# Reading a nanobody interface with acylphosphatase, one swap at a time

Target, acylphosphatase from Thermogymnomonas acidicola: MGMKSYRVRFFGRVQGVNFRRSTADMARRLGVRGWVMNMPDGSVEALLQGPEERVRELVDYCRTSIRLASVTRVQLEEVEAEEFMDFTVRL

Starting binder, a nanobody (VHH) of 126 residues: QVQLQESGGGLVMTGGSLRLSCAVSGRTNSIATMAWFRQAPGKEREFVSGMELLLEKTYSADSVKDRFTISRDKTKNTVYLQMNSLKPEDTAVYYCAAARDMYLSGMGEALYYDYWGQGTQVTVSS

Here is the predicted structure of the unmutated complex.
């Protein structure tokens, strides 16, 4: 059908800039499920589950459109993951 | 491990066309960016064209952007470089490269690519 799961890591100025909340808000608007959390190395990691086109839109939004953030590098891997019913911010 | 294999090089007259292919195998689920580089004798390897696979965004060096097009066939795990209006200056070994990362800048930097093919020779004669 089109549902895919991606583990994504965003590097740059991505913590302390409302990145996780902005990601979660847009994920919910797009119908993308999963989670987002800060990582100890200063990056933000997310699991993004949804149709590939919706995941693409969310990744592009996070890279370019979160006003206080500055993303310099993104790592991305398609993974097998449990099914999620919502999108949550993890601390 | 990811392996890249180029094909489609050869000899062509000025003004002609070639299509290069890069077959990707191995652990392909973590490849975010694919690119073509080229290296002429005595010169440094230079960026030609690249693609962010998930976002389907493409970039090309100014010297080729009106003549070369990068594309992908997702079903075959293959990336292509369509080269039109070829010039003698395009003569080089062409390399396919792959990276695990998407960079907002630096796609043209060979340093950022983790995997490389063996290269395929393109020769453009007068």
């Amino acid at each position: 059908m089109g549902m895919k799961s991606y583990r994504v890591r965003f590097f740059g100025r991505v913590q302390g800039v409302n990145f996780r909340r902005s990601t979660a808000d847009m994920a919910r608007r797009l119908g993308v499920r999963g989670w987002v959390m800060n990582m100890p190395d200063g990056s933000v990691e997310a699991l993004l589950q949804g149709p590939e086109e919706r995941v693409r839109e969310l990744v592009d939004y996070c890279r370019t459109s979160i006003r206080l953030a500055s993303v310099t590098r993104v790592q991305l891997e398609e993974v097998e993951a449990e099914e999620f019913m919502d999108f949550t911010v993890r601390l | 491990q990811v392996q890249l294999q180029e094909s489609g090089g050869g000899l062509v007259m000025t003004g002609g066309s070639l299509r290069l292919s890069c077959a990707v195998s191995g652990r392909t689920n973590s490849i975010a960016t694919m690119a073509w580089f080229r290296q002429a004798p005595g010169k440094e390897r230079e960026f030609v064209s690249g693609m962010e696979l998930l976002l389907e965004k493409t970039y090309s060096a100014d010297s080729v952007k009106d003549r070369f097009t990068i594309s992908r066939d997702k079903t075959k795990n293959t990336v292509y470089l369509q080269m039109n209006s070829l010039k003698p200056e395009d003569t080089a070994v062409y390399y396919c490269a792959a990276a695990r990362d998407m960079y907002l800048s630096g796609m043209g930097e060979a340093l950022y690519y983790d995997y490389w093919g063996q290269g395929t020779q393109v020769t453009v004669s007068s």

Residues are numbered sequentially along each chain, without an antibody numbering scheme. Nothing here is measured: all structures and binding effects are computational predictions.

The site on the target has two sides. The helical side presents charged Glu52, Arg56, Asp60 and Arg63 alongside Val55, Val59 and Thr64. The strand side comprises Tyr6 and the stretch from Thr72 to Glu78, preceded by Val71 in a loop. The binder's CDR2 mainly faces the helical side, while CDR1 and CDR3 lie along the strand. Both chains have a Glu52, so watch which is meant.

Each candidate carries one swap in the binder and is compared with the parent, the best design up to that point.

## 1. Leu54→Ala

Leu54, in CDR2, rests against the target's Tyr6, Glu52, Arg56 and Leu76, and its backbone hydrogen-bonds to Arg56. When you put Ala here, predicted affinity for the target falls. The candidate has no reliable placement on the target. A methyl group probably leaves too much of the space between helix and strands empty. Leu stays.

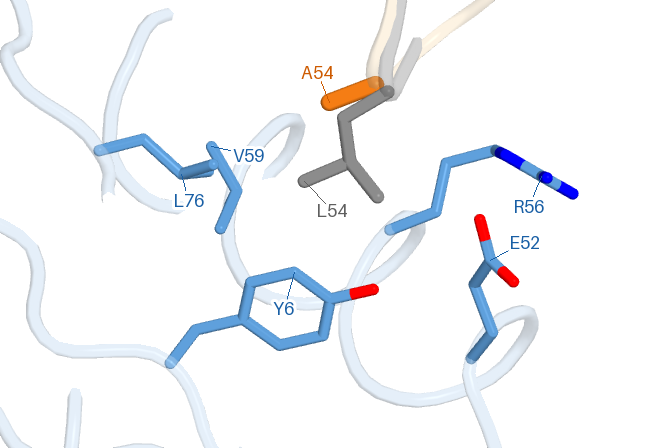
Leu54→Ala laid onto the parent's pose near target Tyr6, Glu52, Arg56, Val59 and Leu76, with the old side chain gray, the new one orange and target residues blue. Here and below, any dashes link polar atoms that lie close in one sampled model; the text follows the consensus of the predictions, so the two can differ.

## 2. Lys57→Met

Lys57, also in CDR2, forms a salt bridge with the target's Asp60. In the Lys57→Met variant, predicted recognition of the target is poorer than in the parent, and the binding geometry is uncertain. Met is similarly long and flexible but neutral, so the missing charge is the likely cost. Lys is retained.

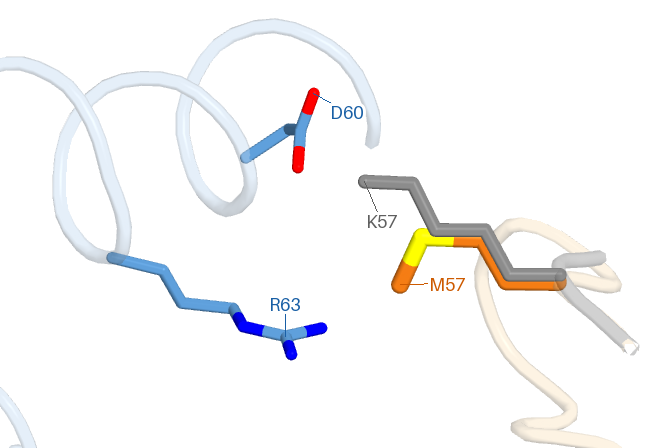
Lys57→Met laid onto the parent's pose, with target Asp60 and Arg63.

## 3. Leu54→Gln

This swap offers a polar amide in place of the leucine lying against the target's Tyr6 and Leu76. In the presence of Gln54, modelled binding appears diminished, and no dependable arrangement of the complex emerges. Gln is close to Leu in size, which suggests that the position needs nonpolar character as well as volume. The swap is dropped.

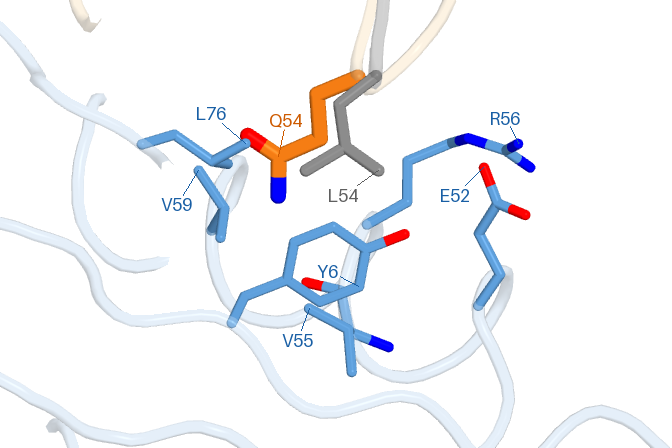
Leu54→Gln laid onto the parent's pose, among target Tyr6, Glu52, Val55, Arg56, Val59 and Leu76.

## 4. Leu54→Arg

The same leucine, which touches both Glu52 and Arg56 of the target, now becomes long and positively charged. When you put in Arg, predicted affinity falls and the pose is unresolved. Pairing with the target's Glu52 is conceivable, but partly burying a charge beside its Arg56 probably costs more. The parent stands.

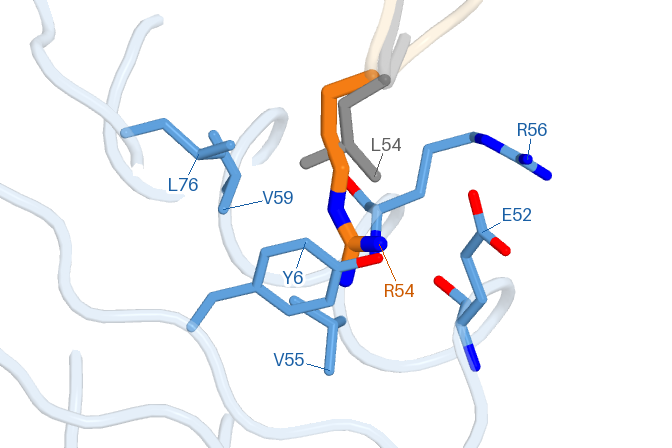
Leu54→Arg laid onto the parent's pose, among target Tyr6, Glu52, Val55, Arg56, Val59 and Leu76.

## 5. Asp101→Pro

Asp101, in CDR3, sits against the target's strand, making a salt bridge with Arg73 and a hydrogen bond with Gln75. In the Asp101→Pro variant, computed recognition is poorer than in the parent, with no trustworthy pose. Proline can make neither side-chain interaction. It may also distort the adjacent binder residue Met102, which pairs backbone to backbone with the target's Val74. Asp stays.

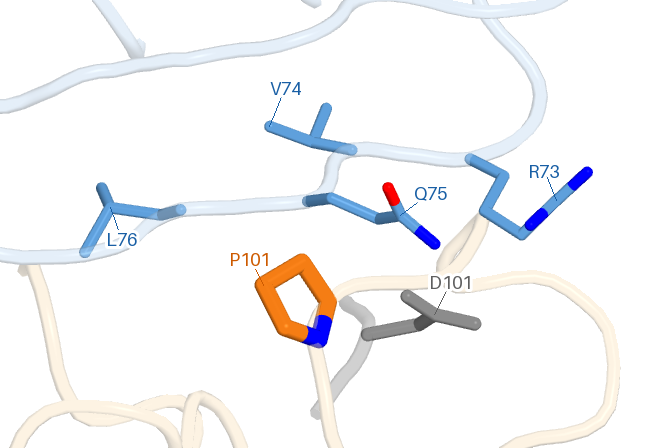
Asp101→Pro laid onto the parent's pose, beside target Arg73, Val74, Gln75 and Leu76.

## 6. Leu55→Asp

Leu55, in CDR2, lies across the target's Arg56, Val59 and Arg63. In the presence of Asp55, predicted binding appears diminished, and the binder's placement is doubtful. Two nearby arginines might seem to invite an acid, but their stems are nonpolar, and together with Val59 they probably suit leucine better. Leu is kept.

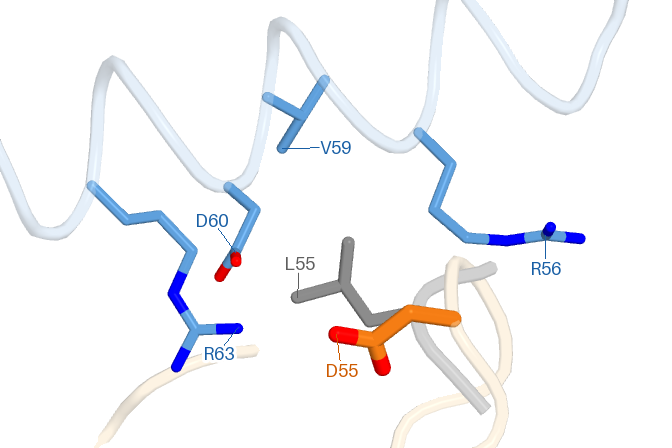
Leu55→Asp laid onto the parent's pose, with target Arg56, Val59, Asp60 and Arg63.

## 7. Ala32→Asn

Ala32, in CDR1, has no consistent contact with the target. When you put Asn here, predicted affinity rises. The new side chain meets the target's Leu76 and hydrogen-bonds to its backbone. An exposed strand edge offers backbone groups that a small amide can satisfy, which plausibly explains the gain. This candidate becomes the parent.

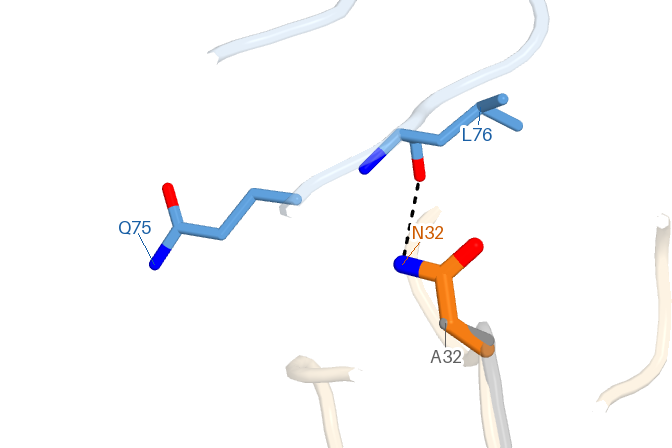
Ala32→Asn beside target Gln75 and Leu76.

## 8. Arg100→Leu

Arg100, in CDR3, only grazes the target's Val74 and Gln75. In the Arg100→Leu variant, predicted recognition is about equal to that of the parent. Leu merely brushes Gln75. Since losing the charge changes so little, this side chain seems peripheral to the interface. The swap is not carried forward.

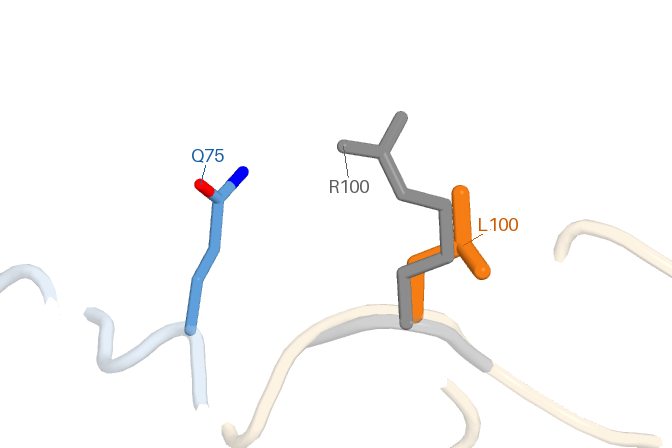
Arg100→Leu near target Gln75.

## 9. Lys57→Trp

In the current parent, Lys57 pairs with the target's Asp60 while also lying near the like-charged Arg63. In the presence of Trp57, modelled binding appears greatly diminished, and no credible pose is found. As with Met, the salt bridge cannot form, and the rigid indole may also crowd the helix. Any relief from repulsion by Arg63 seems too small to compensate. Lys stays.

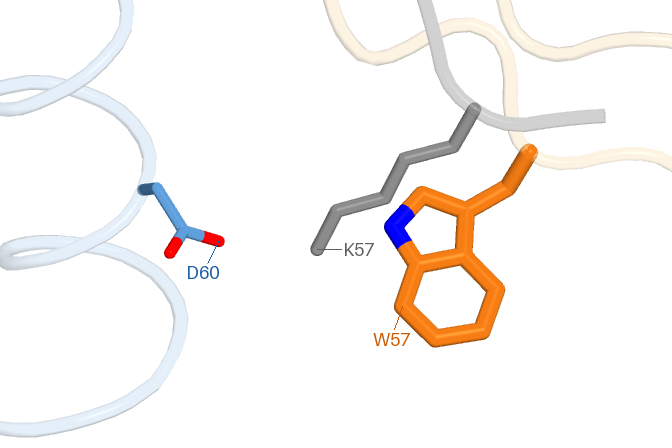
Lys57→Trp near target Asp60.

## 10. Asn32→Asp

Asn32 touches the target's Leu76 and hydrogen-bonds to its backbone. When you put in the nearly identically shaped Asp, predicted affinity falls sharply and the pose becomes unreliable. Asn can donate a hydrogen bond, whereas a charged carboxylate can only accept. The likely problem is an acid facing a backbone carbonyl, with the target's Glu77 close by. Asn is retained.

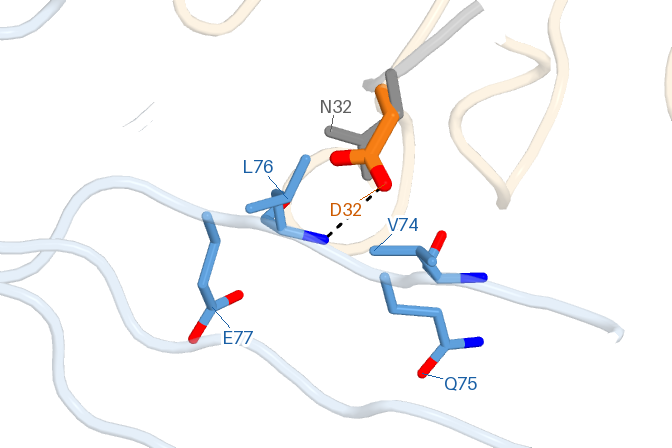
Asn32→Asp beside target Val74, Gln75, Leu76 and Glu77.

## 11. Glu52→Asp

The binder's Glu52, in CDR2, forms a salt bridge with the target's Arg63. In the Glu52→Asp variant, computed recognition is poorer than in the parent, and the complex has no well-defined geometry. The charge is unchanged but the side chain is one methylene shorter, so reach probably matters. Glu stays.

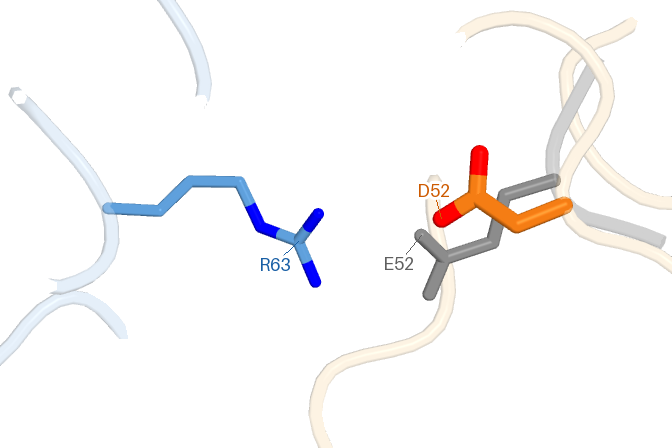
The binder's Glu52→Asp near target Arg63.

## 12. Glu56→Asp

Glu56, in CDR2, lies along the target's Arg56 and forms a salt bridge with it, though it is also near the target's acidic Glu52. In the presence of Asp56, predicted binding appears diminished. The salt bridge survives, and the binder's Leu54 even gains contact with the target's Val59, but the close packing of position 56 against the arginine is lost. Glu's extra length seems to contribute beyond its charge. The parent is unchanged.

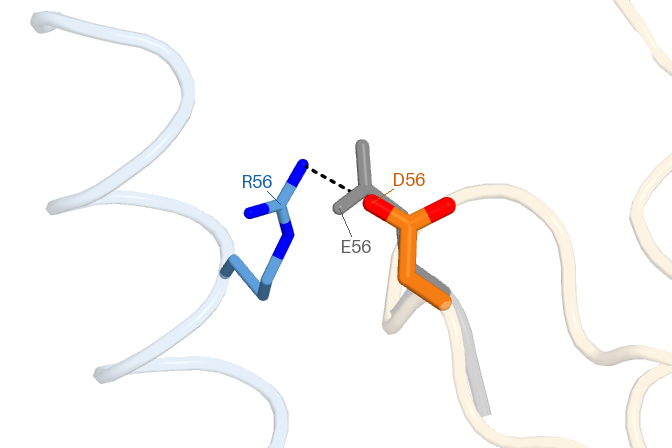
Glu56→Asp with target Arg56.

## 13. Ser30→Arg

Ser30, in CDR1, rests against the target's Glu77. When you put Arg here, predicted affinity roughly holds. Arg touches Glu77 too, but forms no salt bridge. Elsewhere, the binder's Asn29 stops packing against Glu77, and its Glu56 is no longer close to the target's Glu52. These small shifts may cancel, and opposite charges need not pair just because they are neighbors. Ser remains for the next candidate.

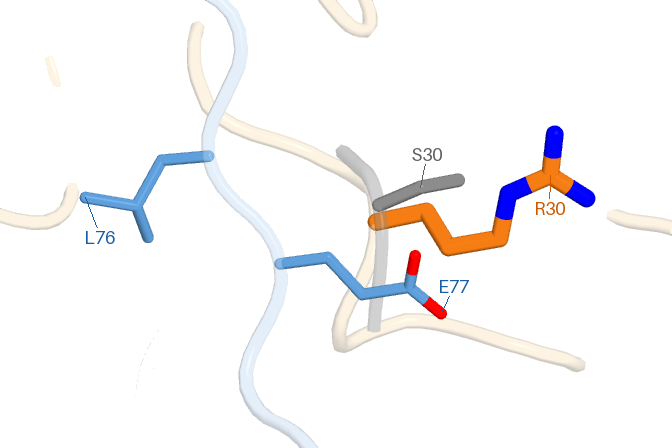
Ser30→Arg near target Leu76 and Glu77.

## 14. Glu56→Gly

This swap removes the side chain that both contacts and charge-pairs with the target's Arg56. In the Glu56→Gly variant, predicted recognition is poorer than in the parent. Gly makes no lasting contact with the target. Taken with the Asp result, this suggests that the full glutamate is worth having despite the target's nearby Glu52. Glu is kept.

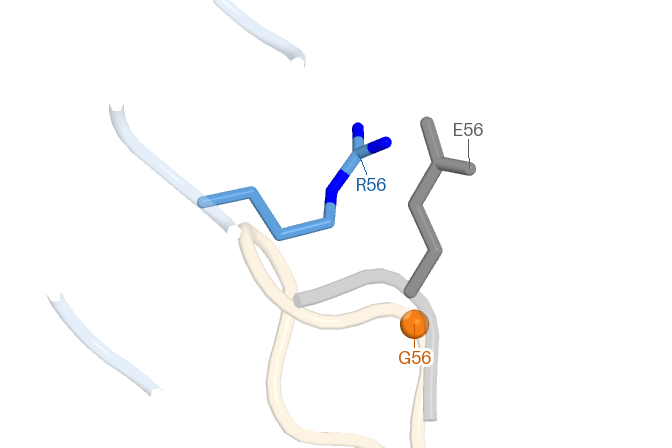
Glu56→Gly near target Arg56.

## 15. Leu54→Val

In this parent, Leu54 contacts the target's Glu52, Arg56 and Leu76, with its backbone still bonded to Arg56. In the presence of Val54, modelled binding appears diminished, and the placement is uncertain. Val is nonpolar but shorter, and it branches close to the backbone. Like Ala, it probably cannot reach far enough into the site. The swap is set aside.

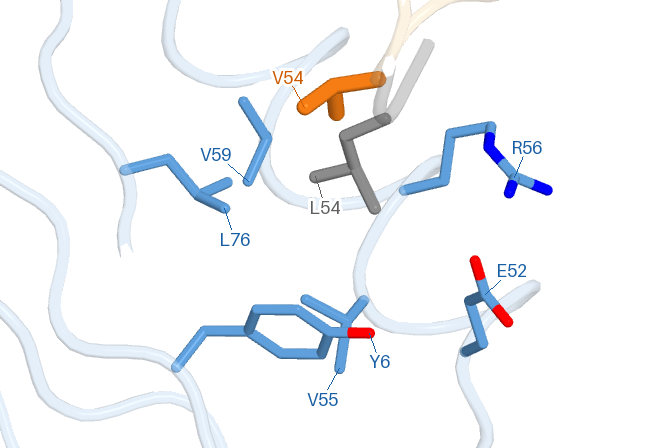
Leu54→Val among target Tyr6, Glu52, Val55, Arg56, Val59 and Leu76.

## 16. Leu54→Phe

An aromatic ring now replaces the leucine that meets the target's Glu52, Arg56 and Leu76. When you put in Phe, predicted affinity rises substantially. Phe54 keeps those contacts and the backbone hydrogen bond, and also reaches the target's Tyr6, Val55 and Val59. The binder's Asn29 loses its bond to the backbone of the target's Glu78, and Ser30 eases away from the target's Glu77.

The series at position 54 now reads consistently: Ala and Val seem too small, Gln and Arg too polar, and Phe appears to fill a hydrophobic pocket more completely than Leu. This candidate becomes the parent.

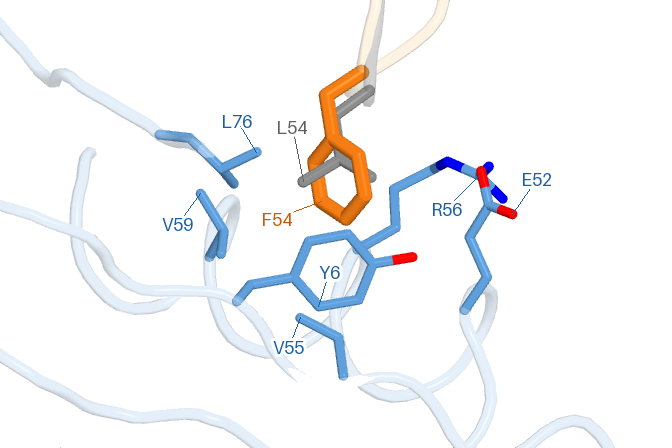
Leu54→Phe among target Tyr6, Glu52, Val55, Arg56, Val59 and Leu76.

## 17. Asn32→Ile

Asn32 provides both surface contact and a backbone hydrogen bond at the target's Leu76. In the Asn32→Ile variant, predicted recognition is far poorer than in the parent. Ile still touches Leu76, but the hydrogen bond is gone, and the binder's Leu55 loses contact with the target's Arg56. Ala, Asp and Ile all lack a side-chain donor, which points to that as Asn's advantage. Asn stays.

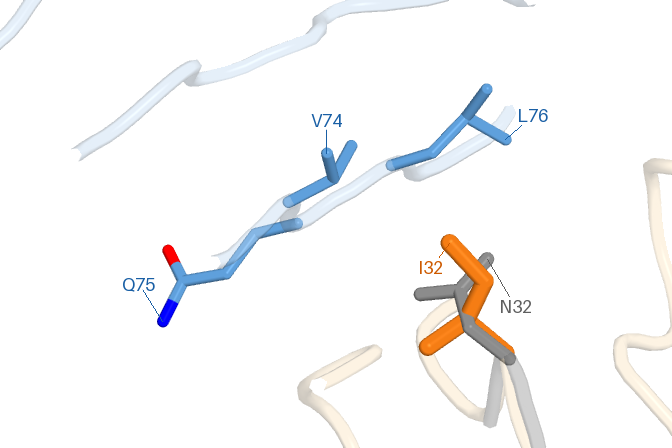
Asn32→Ile beside target Val74, Gln75 and Leu76.

## 18. Ser30→Gly

Ser30 now only skims the target's Leu76 and Glu77. In the presence of Gly30, predicted binding appears enhanced. Gly makes equally faint contact, so its own contacts do not explain the gain. Next door, Asn29 regains its hydrogen bond to the backbone of the target's Glu78 and gives up the one to Glu77, while the binder's Leu55 leaves the target's Arg56. Glycine's backbone freedom may let CDR1 settle better against the strand. This candidate becomes the parent.

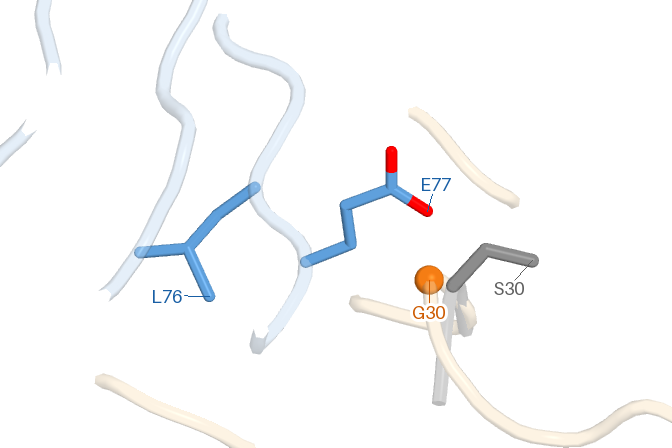
Ser30→Gly near target Leu76 and Glu77.

## 19. Asn29→Tyr

Asn29, in CDR1, lies against the target's Glu77 and hydrogen-bonds to the backbone of Glu78. When you put Tyr here, predicted affinity falls. Tyr loses that bond and makes only glancing contact with Glu77. The ring is probably too large to place a polar group where the compact amide does. Asn is retained.

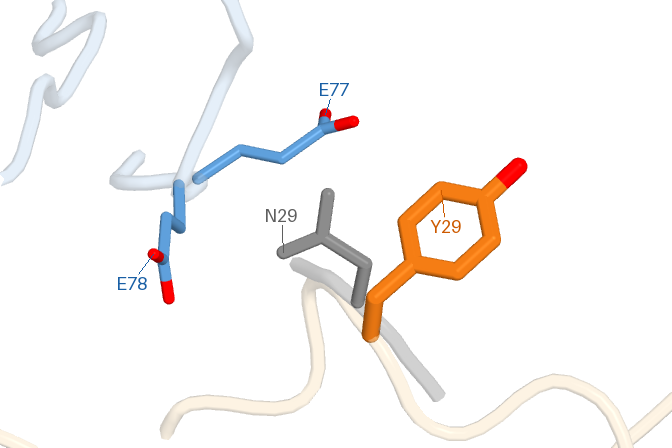
Asn29→Tyr near target Glu77 and Glu78.

## The resulting design

The best design overall is candidate 18, carrying Ser30→Gly/Ala32→Asn/Leu54→Phe. It is predicted to bind far better than the starting nanobody, and its interface is modelled with confidence.

Final sequence: QVQLQESGGGLVMTGGSLRLSCAVSGRTNGINTMAWFRQAPGKEREFVSGMELFLEKTYSADSVKDRFTISRDKTKNTVYLQMNSLKPEDTAVYYCAAARDMYLSGMGEALYYDYWGQGTQVTVSS

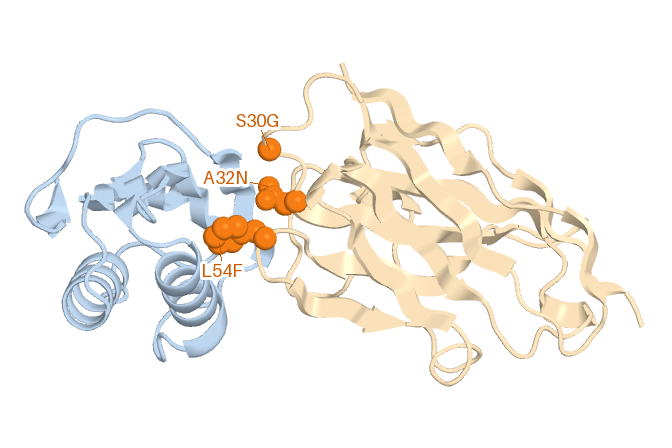
The whole final complex, with the target pale blue, the binder pale orange and the side chains that differ from the start as orange spheres.

## What this target wants from a binder

The predictions favor a large nonpolar side chain at binder position 54, where Phe fills the pocket formed by the target's Tyr6, Glu52, Val55, Arg56, Val59 and Leu76. Beside it, they favor Leu55 over an acid against the target's Val59 and Arg63.

Around this core, they favor complementary charges with enough reach: binder Glu52 to target Arg63, binder Glu56 to target Arg56, and binder Lys57 to target Asp60. The framework's Lys74 also pairs with the target's Glu52, though no swap tests it.

Along the strand, they favor hydrogen bonding. The binder's Asn29 and Asn32 engage the backbone of the target's Glu78 and Leu76, respectively, with Gly preferred at position 30, and Asp101 holds the target's Arg73 and Gln75. The binder's Met102 and Leu104 pair with the backbone of the target's Val74 and Thr72, and Tyr103 rests on its Arg73, but these three are untested. Binder position 100 tolerates Arg or Leu.

The predictions argue against small or polar residues at binder position 54, shortened acids at 52 and 56, Gly at 56, loss of the positive charge at 57, Pro at 101, Tyr at 29, and side chains at 32 that cannot donate a hydrogen bond.